A binder for this site on the putative pre-16S rRNA nuclease of Burkholderia mallei faces mixed chemistry: leucine, methionine and tryptophan side chains lie close to amides and arginines. Covering the nonpolar groups also takes water from their polar neighbors, which then need new partners.

Target sequence: MSAALSRDATLLAFDYGEKRIGVAVGNLLTRTARALVIVRNLNREHRFKAVGELIAEWKPDALVVGLPLHPDGAPHEMTQRAMRFGNQLNGRFNLPVSWVDERYSSVEARAGLRARGDAADRVDAEAARVILQQYLDGLPDHHEFN

Starting antibody Fv: VH: QVQLQESGPGLVKPSETLSLTCTVSGFSISFYFWHWVRQAPGKGLEWLGVIFINGATYYNTPFTSRLTISVDTSKNQFSLKLSSVTAADTAVYYCARGDGSPFDHWGQGTLVTVSS VL: EIVLTQSPDFQSVTPKEKVTITCRASQSVDDLLHWYQQKPDQSPKLLIKHATKLESGIPSRFSGSGSGTDFTLTINSLEAEDAATYYCQQTDEFPYTFGQGTKLEIK

Modelled complex:
């Protein structure tokens, strides 16, 4: 990662799924993330058009993608697809992409939303929030790129 | 300045384990994917495998039973072990950083010869 | 696994000429196709990422085109220092693979 980031840089995070992509937003100043929306994963053109609109709206300085792995750390069948999605984000939008281990993010999101009775779409966006919050919690106090 | 440097024995006996370390300077190893690639003399490039930011690995199919890639974040290093080597494993071994998709930084390479 | 076939395997070229190297993938790799230059006794060096994007610090005489299965690396006005072996690489799916290489020599 070679781009310099301001102390108030904006981040978008993605929970890539076969049918839906959860999206969250946050920034380095508050180090907090919030669930934003889901993107329907209908086909390549549709998903990247929708993601492009979010990038145009929020103008993130960097992107975060969850890596779905089995609880023991073994690669998940979706691991390759998530990596491919993140690589395509980097190539198409020329933004740095970081990855976060999401072995437990969907479980945490479901548990919280089940207590509130929320719909499945909100579970996916909440999983993206958990991913982004995990990334933010792991950063050193002064985080600069380039 | 981001730099990668391979180190380890240049000569390994058949049936033994080839062991190499890639030392990373200029950035934290925890933020990228780390790859091993080899090149037999006069031949093309062969991808061996990757270690992810969380320590999980994926190995190229011919190597799944012999290859181990590991990371030591406290030393900012990752390593390769290839067991039961033969002359066919003689090659220049490269470590490389993955940033998104392409390998944007490579070590200088180290020749490992498998010979009695 | 995805096979990348480069053409030609070898080309002897005159300085200042335009050189075209192709890479054909056995299935679509989208734009996840990259080009590397390797000079004798050196490590590979990234030239073009994501099929068309010139890596920082690479001379503008290098360019890439294509998507899906058919990709081209072009050197507009070859210089003597461009004598090297060129490899394409796909990162669409594991295992990642390289083309067999194209060696360019100066006449």
């Amino acid at each position: 990662m070679s781009a310099a980031l301001s102390r108030d840089a904006t981040l978008l995070a993605f929970d890539y799924g076969e049918k839906r992509i959860g999206v969250a937003v946050g920034n380095l100043l508050t180090r907090t993330a919030r669930a934003l929306v889901i993107v329907r994963n209908l086909n390549r053109e549709h998903r990247f058009k929708a993601v492009g609109e979010l990038i145009a709206e929020w103008k993130p300085d960097a992107l975060v993608v969850g890596l779905p792995l089995h609880p023991d750390g073994a690669p998940h069948e979706m691991t390759q697809r998530a990596m491919r999605f993140g690589n395509q984000l980097n190539g198409r939008f020329n933004l740095p992409v970081s990855w976060v281990d999401e072995r437990y993010s969907s479980v945490e999101a479901r548990a919280g939303l089940r207590a509130r009775g929320d719909a499945a779409d909100r579970v996916d966006a909440e999983a993206a929030r958990v991913i982004l919050q995990q990334y933010l919690d792991g950063l050193p106090d002064h985080h600069e790129f380039n | 300045q981001v730099q990668l440097q391979e180190s380890g024995p240049g000569l390994v006996k058949p049936s033994e384990t080839l062991s190499l370390t890639c030392t990373v300077s200029g950035f934290s190893i925890s933020f990228y994917f780390w790859h091993w690639v080899r090149q037999a003399p006069g031949k093309g490039l062969e991808w061996l495998g990757v270690i992810f930011i969380n320590g999980a690995t994926y190995y190229n199919t011919p190597f799944t039973s012999r290859l181990t890639i590991s990371v030591d974040t406290s030393k900012n290093q990752f390593s390769l072990k290839l067991s039961s080597v033969t002359a066919a494993d003689t090659a220049v071994y490269y470590c490389a950083r993955g940033d998104g998709s392409p390998f944007d930084h490579w070590g200088q390479g180290t020749l490992v010869t498998v010979s009695s | 696994e995805i096979v990348l076939t480069q053409s030609p395997d070898f080309q002897s070229v005159t300085p200042k000429e335009k050189v075209t190297i192709t890479c054909r993938a056995s299935q679509s790799v989208d734009d996840l196709l990259h080009w590397y230059q390797q000079k004798p006794d050196q490590s590979p060096k990234l030239l073009i990422k994501h099929a068309t994007k010139l890596e920082s610090g690479i001379p503008s005489r290098f360019s890439g085109s294509g998507s899906g299965t058919d990709f081209t690396l072009t050197i507009n006005s070859l210089e003597a220092e461009d004598a090297a072996t060129y490899y394409c690489q796909q990162t669409d799916e594991f295992p990642y693979t390289f083309g067999q290489g194209t060696k360019l020599e100066i006449k």

All structures and outcomes here are computed, and none is measured. Binder residues carry H: or L: for the heavy or light chain and are numbered sequentially along each; target residues have no prefix.

The first mutant, H:F31G + H:F33L, is level with the start by the score. In CDR-H1, H:F33 rests against L67, M83 and W99, whereas the smaller leucine reaches only W99. H:F31 has no stable partner, but the glycine hydrogen-bonds to S98 through its backbone. The pose also shifts, so gains and losses may be cancelling. The start remains the running best.

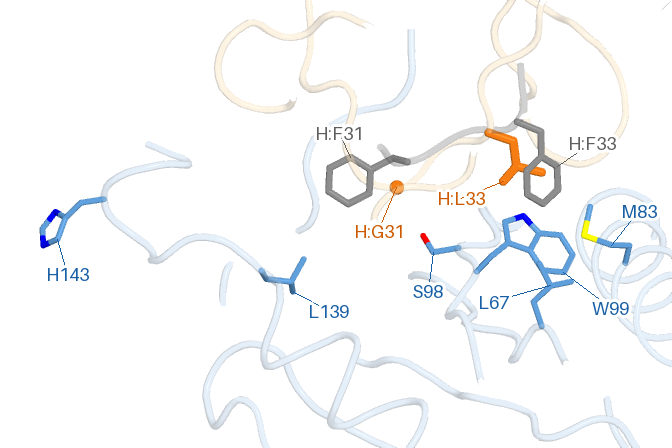
H:F31G + H:F33L near L67, M83, S98 and W99, with old side chains gray, new ones orange and target residues blue. Only one of the repeated predictions is pictured each time, with dashes for its possible hydrogen bonds; the text counts only contacts that most of the models share.

H:G98E + L:K53R is favored by the calculation and becomes the running best. In CDR-L2, the lysine only grazes G91 and N94, while arginine hydrogen-bonds to the backbone of G91 and R92 and lies against N94. Its guanidinium offers several donors, a plausible match for carbonyls at a helix end. The CDR-H3 glutamate brushes M83 and N87, where glycine has no lasting contact. The contacts point toward arginine, but neither mutation is tested alone.

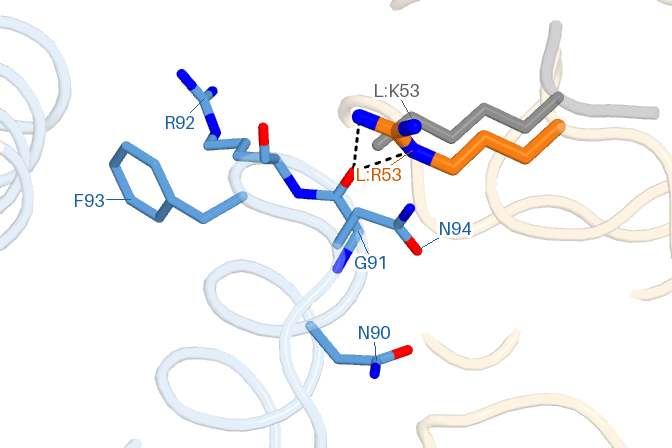
L:K53R beside the target stretch from N90 to N94.

With H:A56Y + H:Y58L, the Fv is far less likely to bind, by the model. In the running best, H:A56 of CDR-H2 sits against the G73, A74 and P75 loop, and H:Y58 skims Q80. The mutant cannot be placed reliably, so its contacts are unknown. Tyrosine may be too bulky so near the loop.

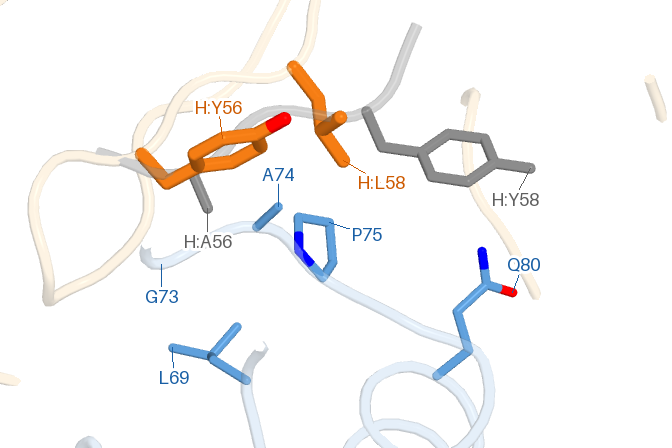
H:A56Y + H:Y58L with target residues G73, A74, P75 and Q80.

The calculation has no real preference between H:N54G + H:Y58L and the running best, which stays. H:N54 contacts L69 and hydrogen-bonds to D101; glycine exchanges these for a backbone hydrogen bond to R103. H:L58 finds the nonpolar ring of P75, while H:I53 loses L67. It looks like an even trade.

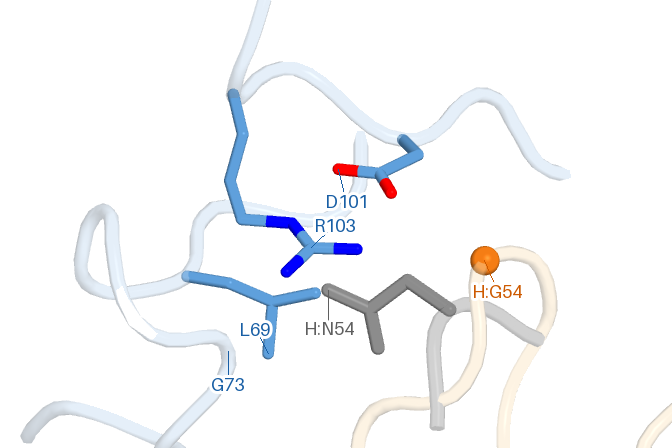
H:N54G among target residues L69, G73, D101 and R103.

H:F33L + L:R53K is strongly disfavored by the calculation. It removes both the ring covering L67, M83 and W99 and the guanidinium bonded to G91 and R92, and no dependable pose emerges. Yet the first mutant carries this same leucine and lysine without penalty. The cost may therefore depend on H:31 and H:98, where the two differ; the contacts do not settle it.

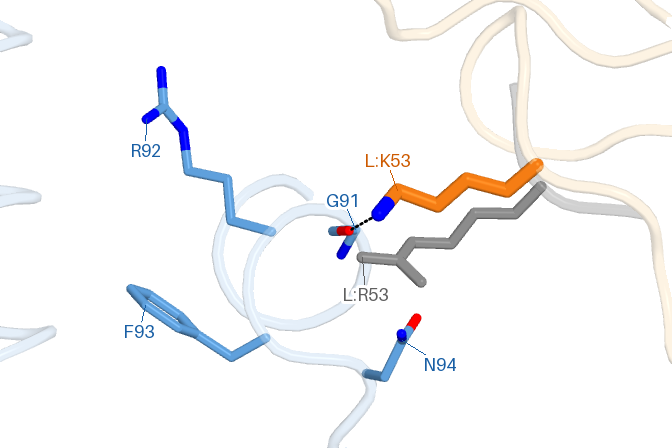
L:R53K next to target residues G91, R92, F93 and N94.

By the score, H:N54G + H:G100A is slightly inferior. H:G54 again swaps D101 for R103. In CDR-H3, alanine presses on N90, which glycine only brushes, and L:D30 switches its salt bridge from R92 to R84. Since H:N54G is tolerated alongside H:Y58L, the small loss could reflect either the added methyl or the absence of that leucine.

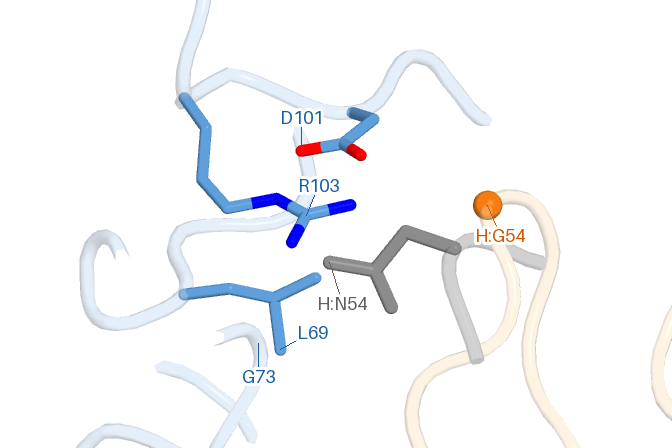
H:N54G shown with D101, R103, L69 and G73 of the target.

The model rates H:E98Y + H:G100T much less likely to bind. Both original residues make only glancing contact with the helix bearing M83, N87 and N90, and the mutant yields no trustworthy structure of the complex. An aromatic ring and a branched side chain may crowd that helix or distort CDR-H3.

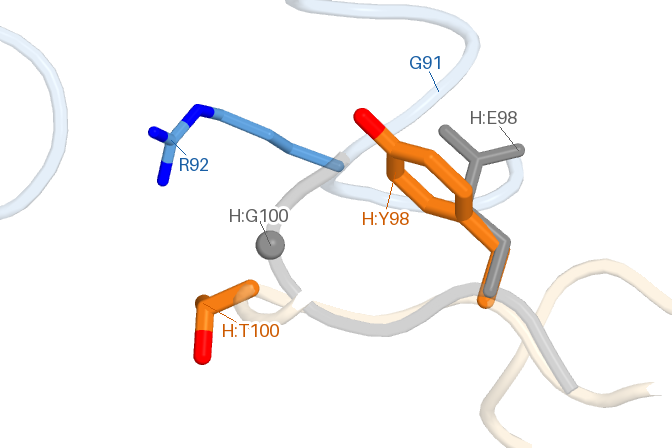
H:E98Y + H:G100T near target residues G91 and R92, with the old binder laid onto the new pose.

H:D99N + L:E93R is probably inferior by the score. H:99 merely exchanges a faint contact with M1 for one with N146. In CDR-L3, a glutamate at the edge of Q80 and R84 becomes a positive charge close to R84. Repulsion is a reasonable suspect, although CDR-H2 also loses packing against A74, T79 and D101.

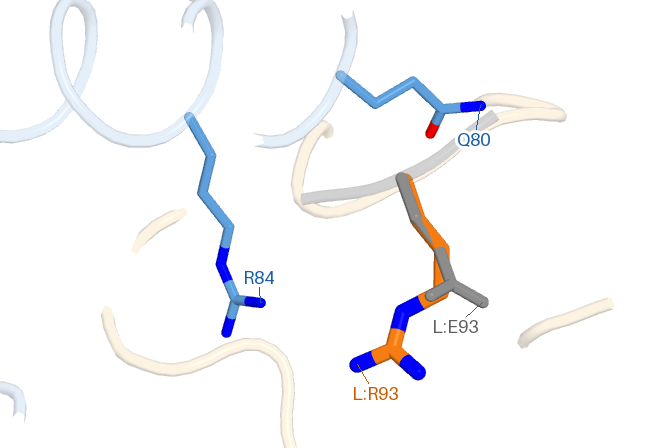
L:E93R with target residues Q80 and R84.

H:A56S + H:D104F is about as likely to bind as the running best, by the model, and is not kept. Serine replaces alanine's loop packing with a hydrogen bond to the G73 backbone. Phenylalanine reaches M1, where aspartate has no regular partner. Packing lost elsewhere, at T79, N87 and D101, may offset these additions.

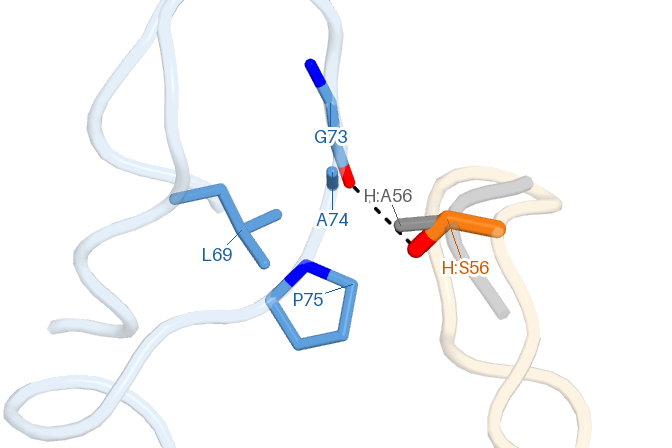
H:A56S beside target residues L69, G73, A74 and P75.

The single mutation H:F52L is superior by the score and joins the running best. Phenylalanine touches L67, P75, T79 and M83, while leucine keeps only M83 in this structure. The gain belongs to this mutation, but the contacts do not explain it. Perhaps a smaller, more flexible hydrophobe fits the patch with less strain.

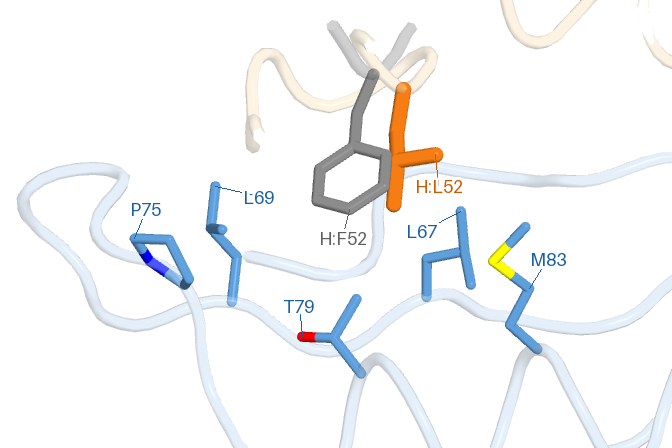
H:F52L among target residues L67, L69, P75, T79 and M83.

The calculation favors H:N54G + L:F94L, and both mutations are carried forward. In this background H:N54 touches L69 and D101 without its earlier hydrogen bond, so glycine may give up less to gain its backbone bond to R103. L:L94 retains phenylalanine's packing against Q80 and M83 and adds a backbone hydrogen bond to Q80. Given the earlier level and slightly inferior results with H:N54G, glycine cannot take the credit alone.

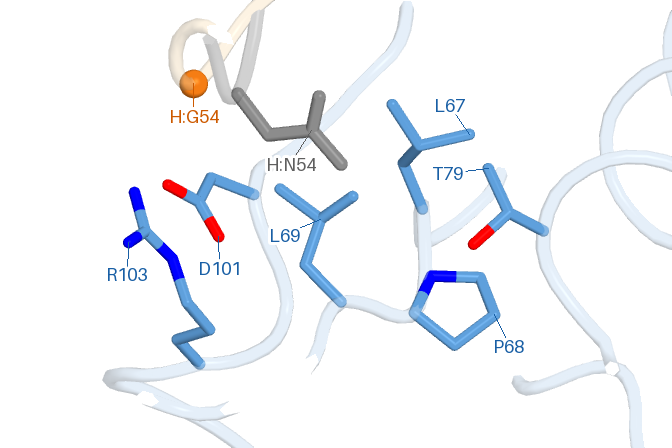
H:N54G with target residues L67, L69, T79, D101 and R103.

H:F33I + L:R53T is far inferior by the score. Isoleucine holds W99 but releases L67 and M83, and H:I53 loses L67 and V100. Threonine has no persistent contact, whereas arginine in the running best hydrogen-bonds to N90 and N94. Both side chains seem too short for their former partners, though their shares of the loss cannot be separated.

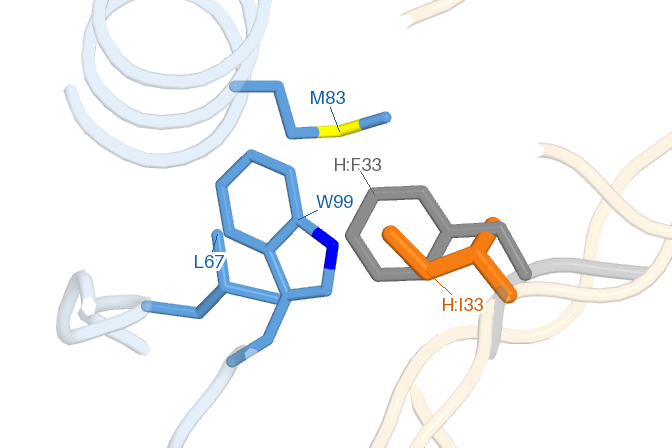
H:F33I facing target residues L67, M83 and W99.

H:S101T + L:H50N leaves the Fv less likely to bind, by the model. Asparagine preserves histidine's hydrogen bond to N90 and its contact with G91, while threonine lies against N90 instead of serine's N87. Farther away, the backbone bonds from H:G54 to R103 and L:L94 to Q80 disappear. These conservative mutations may thus shift how the whole Fv sits.

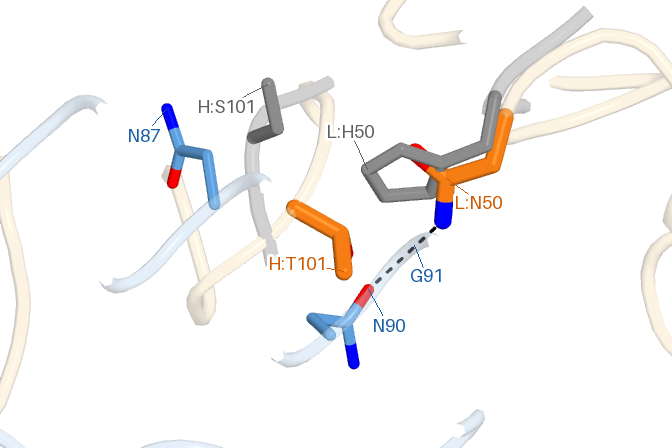
H:S101T + L:H50N around target residues N87, N90 and G91.

The calculation heavily disfavors H:L52Y + L:D30Q. In the running best, H:L52 lies against L67 and M83, and L:D30 of CDR-L1 hydrogen-bonds to Q88 and forms a salt bridge with R92. The mutant's placement is too uncertain to read. Tyrosine brings bulk and a hydroxyl to a nonpolar patch, and glutamine removes a complementary charge; either could be costly.

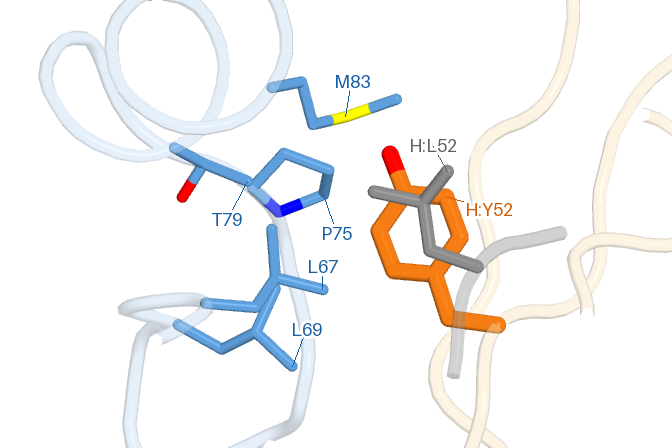
H:L52Y with target residues L67, L69, P75, T79 and M83.

The best design of the series carries H:F52L + H:N54G + H:G98E + L:K53R + L:F94L. By the model it is far more likely to bind than the start, and its interface is predicted with confidence.

Final sequence: VH: QVQLQESGPGLVKPSETLSLTCTVSGFSISFYFWHWVRQAPGKGLEWLGVILIGGATYYNTPFTSRLTISVDTSKNQFSLKLSSVTAADTAVYYCAREDGSPFDHWGQGTLVTVSS VL: EIVLTQSPDFQSVTPKEKVTITCRASQSVDDLLHWYQQKPDQSPKLLIKHATRLESGIPSRFSGSGSGTDFTLTINSLEAEDAATYYCQQTDELPYTFGQGTKLEIK

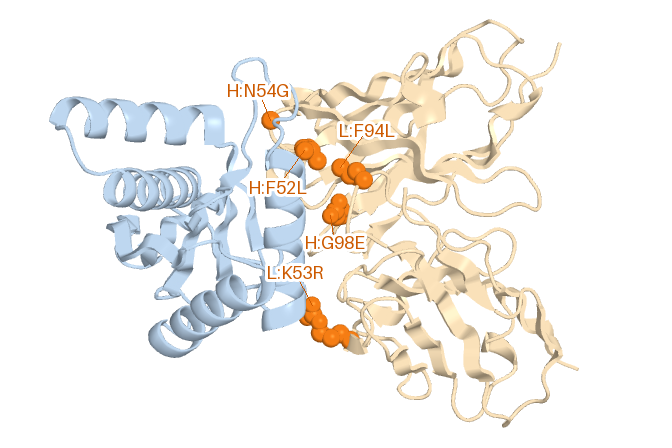
The whole final complex, with the target pale blue, the binder pale orange and side chains that differ from the start as orange spheres.

The predictions favor a hydrophobic center with polar partners around it. H:F33, H:L52 and H:I53 together cover L67, M83, W99 and V100, and L:L94 meets Q80 and M83. Leucine is preferred to phenylalanine at H:52, the only preference isolated by a single mutation. Small residues suit the neighboring positions, with H:A56 against P75 and the H:G54 backbone bonded to R103.

On the polar side, the favored design places acids at L:30, L:92 and L:93 opposite R92 and R84, and a long hydrogen-bond donor, L:R53, at N90 and N94. L:L32, L:H50 and H:S101 line the helix from N87 to G91.

The cautions all come from paired mutations. The predictions argue against added bulk at H:56 or around H:98, H:100 and H:101, shortening H:F33 and L:R53 together, tyrosine at H:52 combined with a neutral L:30, and probably a positive charge facing R84.